This study starts from an antibody Fv, heavy chain (HC) and light chain (LC), placed against a YcfA family protein from the Patescibacteria group. The structures and the binding changes alike come from a computational model that scores predicted interfaces; nothing here was measured, and whether any of these designs binds is unknown.

Target sequence: MPKLTQLKPREIEKILSNNGFVVNVSKSSHKQYFNPKTKAHTTVSFHSKAIPVGTLRSIIRQSQLNSDLFRR

Starting design: VH: EVQLVESGAEVKKPGSSVKVSCKASGGTLENYVFSWVRQAPGQGLEWMGGIVPLFDYINYAQKFQGRVTITADRSTSTVYMELSGLRSEDTAVYYCARERLSTGGEILELWGRGTLVTVSS VL: QSVLTQPPSASGTPGQRVTISCSGSSSNIGNNYVYWYQQLPGTAPKLLIYRNNKRPSGVPDRFSGSKSGTSASLAISGLRSEDEADYYCATYDDSSKADVFGGGTKLTVL

Predicted starting complex, target first:
């Protein structure tokens, strides 16, 4: 099984949108995502060029999605 | 400490509209899903629709599509449900409920006491 | 008529274990979390079980939930007279893109 590695914010956004999340369209550099099915809520910072693995694990847990979706 | 305060009971004529309010007293609308659920006398619970003000996201049950409008006023921390074209079958208690958007922790739900809407001629 | 089917009634005696079933489909229970609500007479519903089998704080551990395939079950062990209430399952239904409640089960404690 490939290891979980850091991802770019846009890579995370694509995974979330492909798995049913909608985005808050506010002007904040921290985009918020919500899943209408599960009511899951997570936030991704777009100021960082890459999201470290520790933060990515938090995003995955908050998203309630399978971590395999975030592996390369 | 936070309460959902619903507007008072209403008696309405067929064909009219009703607008029920739900104020999040002592709280805000941020980071919450608000739902409207009704219960006709002696009947089960029926989900009508919900709103997530942070996302400007509104969803309606298909049965009520076209007759129900759910809105939120962040300045007064109040969510509204308006049901038009009322019929006797719309006589029910209308509940609002609030759930925090989940970040993986315990779900905290809060329900109003309900608003009786009676439709009669 | 709900897409989630519950028996209209259930009964037990104090101390017994009672189960209440909730039958759905792959588009709802099969893919999505199941919730259970308790409604005491004359009151608003109260969340009893979330995410299939988890209890909010304040809900006794004699209440438990489970899910298998397209069905879910609420179990109440050590039945007490105060458990007499209506019980509803709920989930998200992919087909209608909406939350749905089961028809409800009236539990009588004899």
């Amino acid at each position: 099984m490939p290891k979980l590695t850091q991802l770019k914010p846009r890579e995370i956004e694509k995974i979330l949108s492909n798995n049913g999340f909608v985005v808050n369209v506010s002007k904040s550099s921290h985009k918020q995502y919500f899943n209408p099915k599960t009511k899951a809520h997570t936030t991704v910072s777009f100021h960082s060029k890459a999201i470290p693995v520790g933060t990515l694990r938090s995003i995955i847990r908050q998203s309630q999605l399978n971590s395999d979706l975030f592996r390369r | 400490e936070v309460q959902l305060v619903e507007s008072g009971a209403e008696v309405k004529k067929p064909g009219s509209s009703v607008k029920v309010s739900c104020k999040a007293s002592g709280g805000t609308l941020e980071n919450y899903v608000f739902s409207w659920v009704r219960q006709a006398p002696g009947q089960g619970l029926e989900w009508m629709g919900g709103i997530v003000p942070l996302f400007d996201y509104i969803n309606y049950a298909q049965k009520f599509q076209g007759r129900v409008t759910i809105t939120a006023d962040r300045s007064t921390s109040t969510v509204y449900m308006e049901l038009s074209g009322l019929r006797s079958e719309d006589t029910a208690v209308y509940y609002c409920a609030r759930e925090r958007l989940s970040t993986g922790g315990e779900i905290l739900e809060l329900w109003g006491r309900g608003t009786l809407v009676t439709v009669s001629s | 008529q709900s897409v989630l089917t519950q028996p209209p009634s259930a009964s037990g005696t104090p101390g017994q274990r009672v189960t209440i079933s909730c039958s759905g489909s792959s588009s709802n229970i099969g893919n999505n979390y199941v919730y259970w609500y308790q409604q005491l007479p004359g009151t608003a519903p109260k969340l009893l079980i979330y995410r299939n089998n988890k209890r909010p704080s304040g809900v006794p551990d004699r209440f438990s939930g489970s899910k298998s395939g397209t069905s879910a079950s609420l179990a109440i062990s050590g039945l007490r007279s105060e458990d007499e209430a209506d019980y509803y399952c709920a989930t998200y239904d992919d087909s209608s893109k909406a939350d749905v409640f089961g028809g409800g089960t009236k539990l009588t404690v004899l």

Residues are numbered sequentially along each chain. Binder residues carry HC or LC; those without a prefix belong to the target.

In the starting pose, the antibody covers a strand region, Q32 to F34 and K39 to H41, with the neighboring loops. HC F55, in CDR-H2, lies against V23, N24, Q32, Y33, F34 and H41. HC V52, HC Y57 and HC L101 add further apolar contact around F34. HC S102, in CDR-H3, pairs backbone to backbone with K39 and H41. The light chain supplies charge: LC D94 forms a salt bridge with K37, and LC D99 one with K39. This design was the first baseline.

## Trial 1: HC F55L/Y57E/L101F and LC R51L

Three swaps fell on the heavy chain's apolar patch: F55 with its broad contact, Y57 against F34 and P36 in CDR-H2, and L101 against F34 and H41 in CDR-H3. The fourth, R51L in CDR-L2, replaced a side chain that only grazed Q64.

The modelled interface deteriorated sharply, and the baseline stayed. The model found no trustworthy placement, so no new contacts can be read. A likely contributor is the negative charge of E57 where an aromatic ring had met F34 and P36, though the swaps cannot be separated.

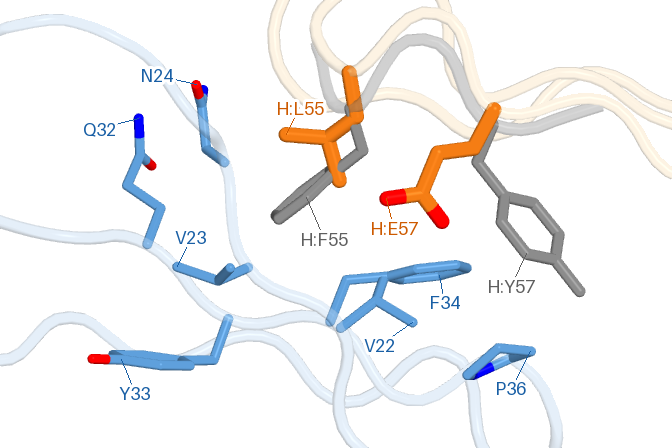
HC F55L and Y57E, new side chains in orange and old in gray, laid onto the earlier pose beside target residues V22, V23, N24, Q32, Y33, F34 and P36 in blue. Dashes in these pictures mark polar contacts in a single prediction; the text counts only contacts that most of the models share.

## Trial 2: HC L54N/D56N

Both swaps sat in CDR-H2. L54 made a hydrogen bond to N24 through its backbone, while D56 had no steady contact with the target.

The result was a clear predicted gain, and this variant became the baseline. N54 kept the backbone bond and N56 still touched nothing steadily. Nearby, HC N31 now packed against H41 and HC Y57 reached V22, while HC F55 left H41 and HC S102 lost a hydrogen bond to Q64. These mixed shifts do not clearly explain the gain.

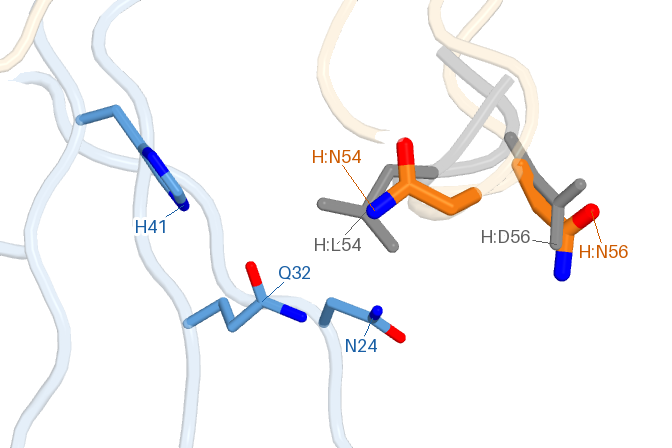
HC L54N and D56N near target residues N24, Q32 and H41.

## Trial 3: HC N31G/N54L/L108S and LC N28V

N31, in CDR-H1, packed on H41, and N54 held its backbone bond to N24. HC L108 in CDR-H3 and LC N28 in CDR-L1 had no steady target contact.

The modelled interface deteriorated, and the baseline was kept. L54 retained the backbone bond, but G31 had lost the contact with H41, the pose shifted, and HC Y57 no longer reached V22. Glycine's missing side chain probably explains the lost H41 contact, but not necessarily the whole result.

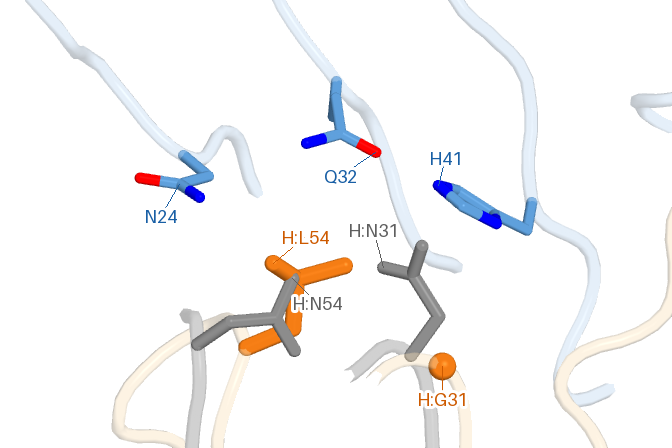
HC N54L and N31G near target residues N24, Q32 and H41.

## Trial 4: HC N31G/N54L/E99R/S102P

The N31G/N54L pair returned, now with two CDR-H3 swaps. E99 lightly brushed K39; S102 formed backbone-to-backbone hydrogen bonds with K39 and H41.

Again there was a predicted loss, and the baseline did not change. P102 packed on K39 without the backbone pairing, and R99 had no steady contact. HC V33 and HC L101 both came away from K39, and HC Y57 from V22, although HC F55 regained H41. Proline has no backbone N–H, which may make it a poor fit for a position that pairs through its backbone.

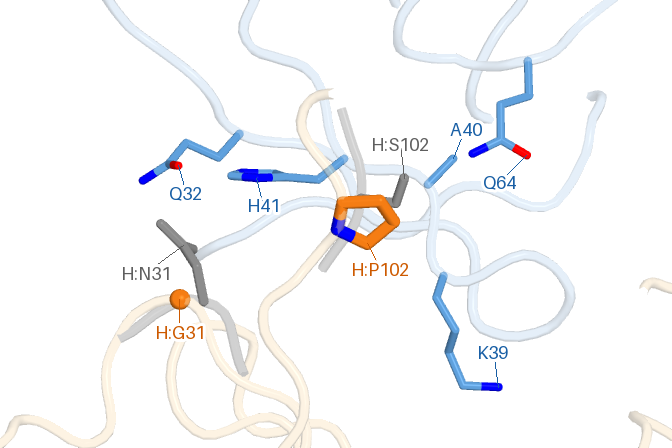
HC S102P and N31G near target residues Q32, K39, A40, H41 and Q64.

## Trial 5: HC V52A/Y57A/L101N and LC R51N

V52 packed on F34; Y57 on V22, F34 and P36; L101 on F34, K39 and H41. LC R51 still only grazed Q64.

A large predicted loss followed, leaving the baseline in place. No placement was reliable enough to show new contacts. Together the heavy-chain swaps removed much of the apolar surface facing F34, a plausible reason for the collapse, but no single swap can be blamed.

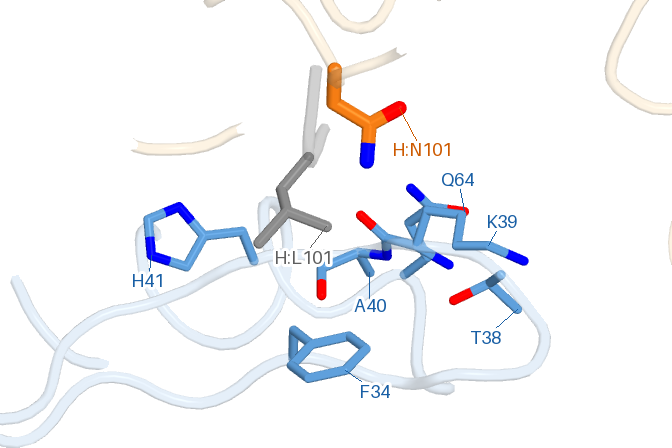
HC L101N laid onto the earlier pose beside target residues F34, T38, K39, A40, H41 and Q64.

## Trial 6: HC N31G/N54L and LC N28V/Y33F

Here the familiar heavy-chain pair and LC N28V were joined by a swap at LC Y33, in CDR-L1, which packed on T38 and hydrogen-bonded to Q64.

The modelled interface was essentially unchanged, and the baseline was retained. LC F33 still packed on T38 but, having no hydroxyl, lost the bond to Q64. HC S102 gained a bond to that same Q64, which may have offset the loss. HC F55 also regained H41, while HC Y57 lost V22.

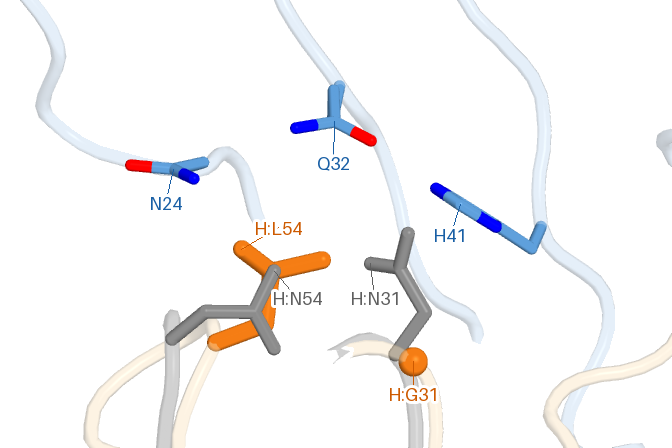
HC N54L and N31G near target residues N24, Q32 and H41.

## Trial 7: HC E30D/S102D

E30, in CDR-H1, made no steady target contact. S102 carried the backbone pairing with K39 and H41.

The prediction barely moved, so the baseline stood. D102 preserved the backbone pairing and added a hydrogen bond to Q64, as a polar side chain can. Against that, HC N54 lost its bond to N24, HC Y57 its contact with V22 and HC L101 its contact with K39; these losses may have cancelled the benefit.

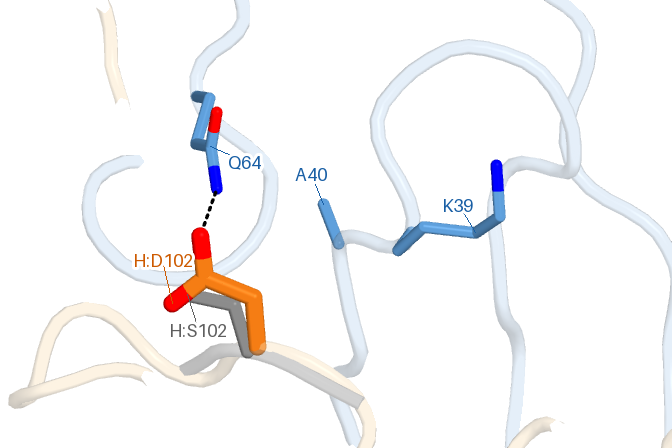
HC S102D near target residues K39, A40 and Q64.

## Trial 8: HC R100K/S102D/L108D and LC K97R

S102D was tried again, this time without E30D. The other swaps, at HC R100 and L108 in CDR-H3 and LC K97 in CDR-L3, replaced residues with no steady target contact.

The modelled interface improved clearly, and this variant became the baseline. D102 once more kept its backbone pairing and bonded to Q64, while HC T103 lost contact with Q62. The other three new residues still made no steady contact. The Q64 bond may help, but trial 7 had it too without a gain, so the contacts leave part of the result unexplained.

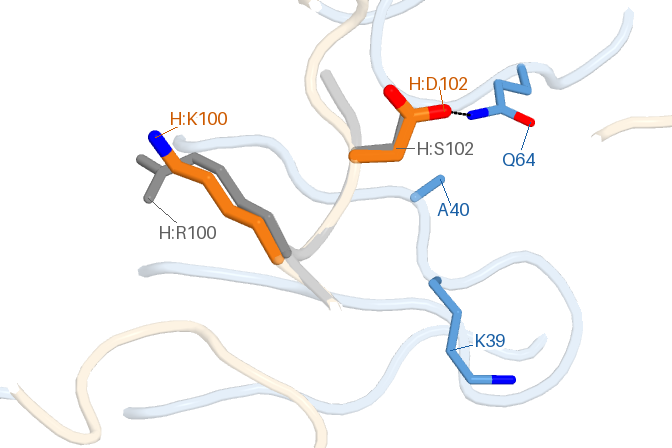
HC S102D and R100K near target residues K39, A40 and Q64.

## Trial 9: HC F55Y and LC D94Y

In the baseline, F55 packed on V22, V23, N24, Q32, Y33 and F34. LC D94, in CDR-L3, held its salt bridge with K37.

The predicted loss was large, and the baseline remained. HC Y55 kept most of its packing, touched H41, and gained hydrogen bonds to H41 and to the backbone of the target's Y33. LC Y94 made no steady contact, and HC N31 lost both a hydrogen bond to Q32 and its packing on H41. The missing negative charge opposite K37 is a likely contributor, though F55Y cannot be cleared.

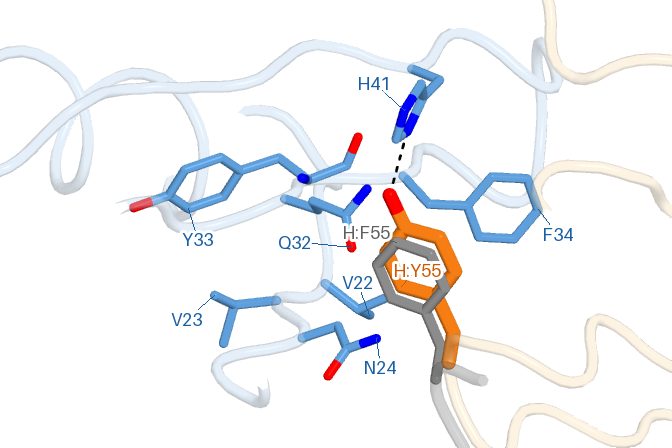
HC F55Y near target residues V22, V23, N24, Q32, Y33, F34 and H41.

## Trial 10: HC N54E/F55E/Y57F and LC Y92P

N54 bonded to N24 through its backbone, F55 spanned its apolar patch, and Y57 packed on F34 and P36. LC Y92, in CDR-L3, packed on K37.

The modelled interface deteriorated severely; the baseline carried on. With no dependable pose, new contacts are unknown. A charged glutamate in place of F55, among V22, V23 and F34, is a probable cause, but the trial does not isolate it.

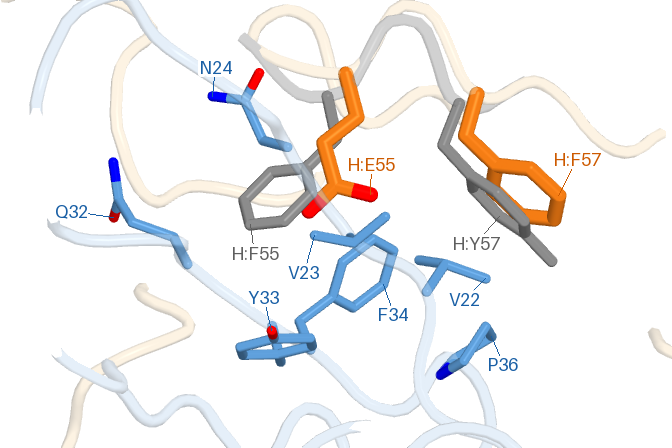
HC F55E and Y57F laid onto the earlier pose beside target residues V22, V23, N24, Q32, Y33, F34 and P36.

## Trial 11: HC V33L/F55Y/Y57K and LC Y35P

V33, in CDR-H1, packed on K39. F55 and Y57 held the apolar contacts just described, and LC Y35 in CDR-L1 had no steady target contact.

This brought another large predicted loss, and the baseline was unchanged. Once more no pose could be trusted. K57 would set a positive charge where an aromatic side chain had met F34 and P36, which probably hurt, alongside swaps whose effects remain unseparated.

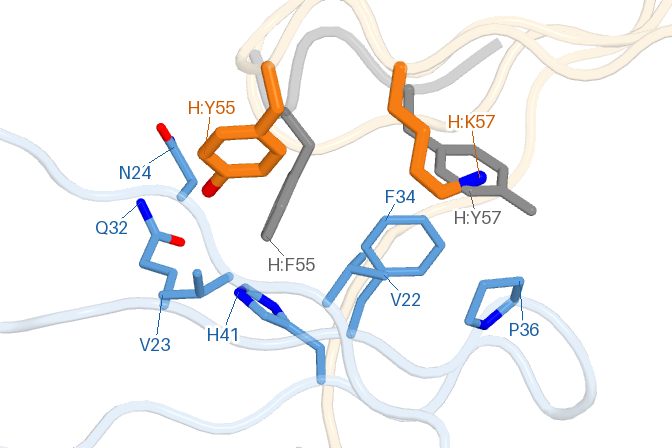
HC F55Y and Y57K laid onto the earlier pose beside target residues V22, V23, N24, Q32, F34, P36 and H41.

## Trial 12: LC A98G/D99E

Both swaps were in CDR-L3. A98 made no steady contact with the target; D99 formed the salt bridge with K39.

A clear predicted gain made this variant the baseline. E99 kept the salt bridge, as its matching negative charge allows, and G98 still touched nothing steadily. HC L101 lost its contact with K39. Since the key contact was already present, the listed contacts do not explain the improvement.

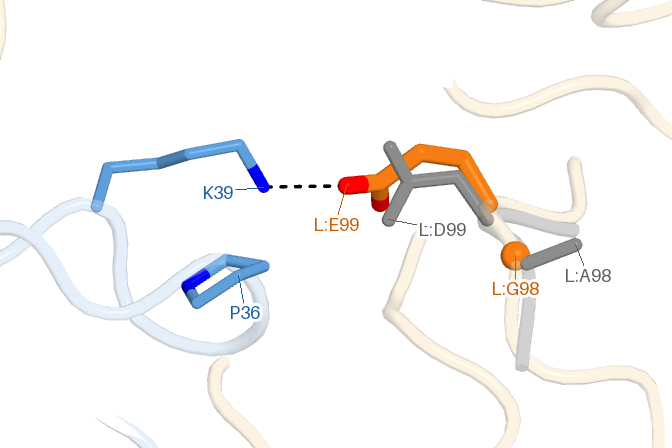
LC D99E and A98G near target residues P36 and K39.

## Trial 13: HC F55V and LC Y92F

F55 still packed on V22, V23, N24, Q32, Y33 and F34, and LC Y92 on K37.

The modelled interface deteriorated greatly, and the baseline held. V55 touched only N24 and F34, while LC F92 kept K37 and added P36. New hydrogen bonds joined HC N54 to N24 and Q32, and HC N56 to N24, but HC N31 lost Q32 and H41. Valine is much smaller than phenylalanine, so the lost packing is the likeliest reason; the added polar bonds did not make up for it.

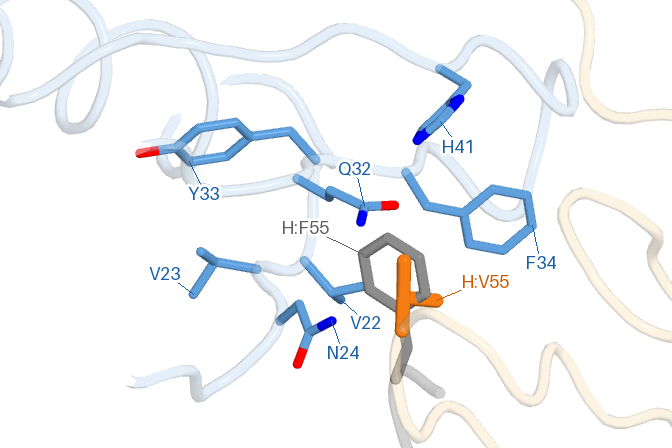
HC F55V near target residues V22, V23, N24, Q32, Y33, F34 and H41.

## Trial 14: HC N31F and LC Y35L/Y92F/D94R

HC N31 hydrogen-bonded to Q32 and packed on H41. LC Y92 packed on K37 and LC D94 formed a salt bridge with it; LC Y35 had no steady contact.

A large predicted loss left the baseline as it was. HC F31 packed on Q32 and H41 without the hydrogen bond, LC F92 stayed on K37, and LC R94 made no steady contact. Replacing a negative charge with a positive one near K37 probably weakened the interface.

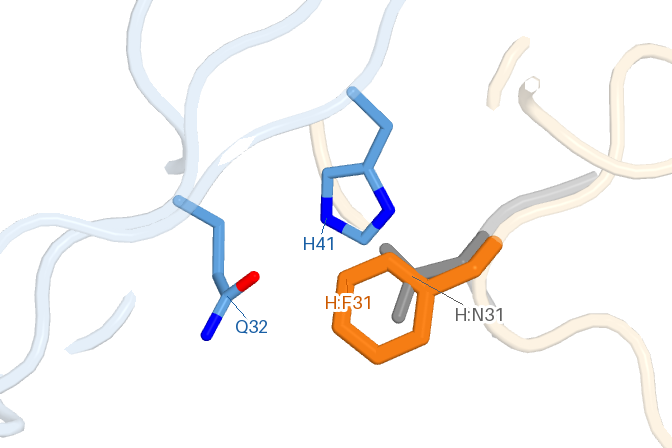
HC N31F near target residues Q32 and H41.

## Trial 15: HC N54L and LC E99D

By now HC N54 only skimmed N24, V25 and Q32, while LC E99 held the salt bridge with K39.

The outcome was a predicted loss, and the baseline was not replaced. L54 regained a backbone bond to N24, and LC D99 kept the salt bridge, but HC N31 lost its bond to Q32 and its packing on H41. Those losses may account for the decline, though which swap caused them is unclear.

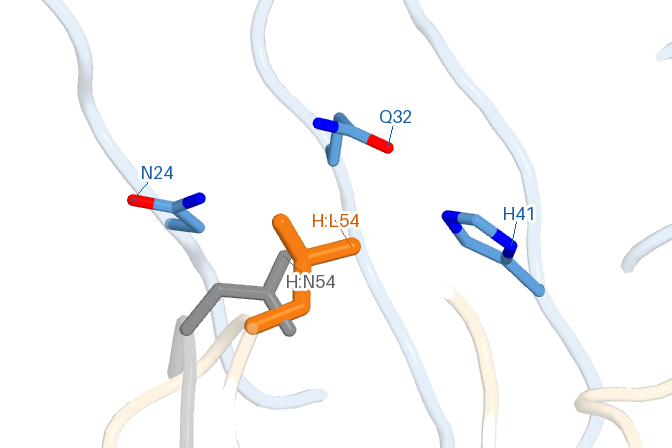
HC N54L near target residues N24, Q32 and H41.

## The final design

The best design was the one from trial 12, with a large predicted gain over the start. It carries HC L54N/D56N/R100K/S102D/L108D and LC K97R/A98G/D99E.

Final design: VH: EVQLVESGAEVKKPGSSVKVSCKASGGTLENYVFSWVRQAPGQGLEWMGGIVPNFNYINYAQKFQGRVTITADRSTSTVYMELSGLRSEDTAVYYCAREKLDTGGEIDELWGRGTLVTVSS VL: QSVLTQPPSASGTPGQRVTISCSGSSSNIGNNYVYWYQQLPGTAPKLLIYRNNKRPSGVPDRFSGSKSGTSASLAISGLRSEDEADYYCATYDDSSRGEVFGGGTKLTVL

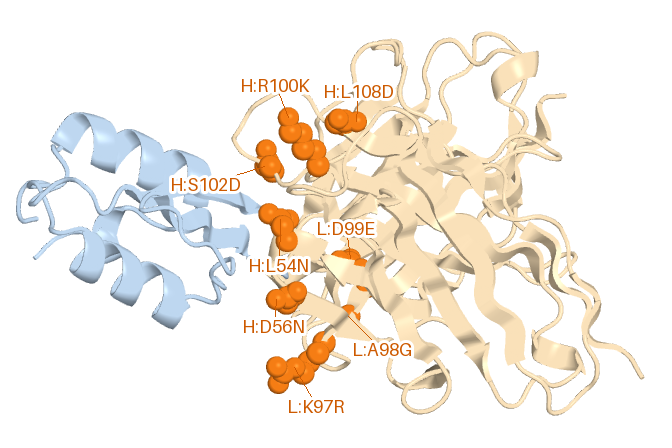
The whole final complex, target pale blue and binder pale orange, with the side chains that differ from the start as orange spheres.

## What this target wants from a binder

The predictions favor a large aromatic at HC 55, facing V22, V23 and F34. Phenylalanine was never bettered there: leucine, valine, glutamate and tyrosine all appeared in heavily losing trials, always with other swaps. HC 57 also seems to want its tyrosine, with glutamate, lysine and alanine looking like poor choices; phenylalanine was tried only beside F55E, so it remains open. Apolar residues at HC 52 and HC 101 complete the contact around F34.

The target's lysines call for negative charge. At LC 94, aspartate opposite K37 is favored, and both swaps that removed it came with large losses. At LC 99, aspartate and glutamate both pair with K39; glutamate has a tentative edge.

At HC 102, the predictions favor a residue that preserves the backbone pairing with K39 and H41. Aspartate can also reach Q64, while proline looks best avoided. Asparagine at HC 31 can serve Q32 and H41, but its glycine swap gave mixed results, always alongside N54L. Asparagine at HC 54 is modestly supported, without a clear contact to explain it. At LC 33, aromatic contact with T38 may matter more than the hydroxyl.

Above all, the predictions favor protecting the aromatic patch and the charge pairs before seeking extra hydrogen bonds, which did not rescue a design that had lost either.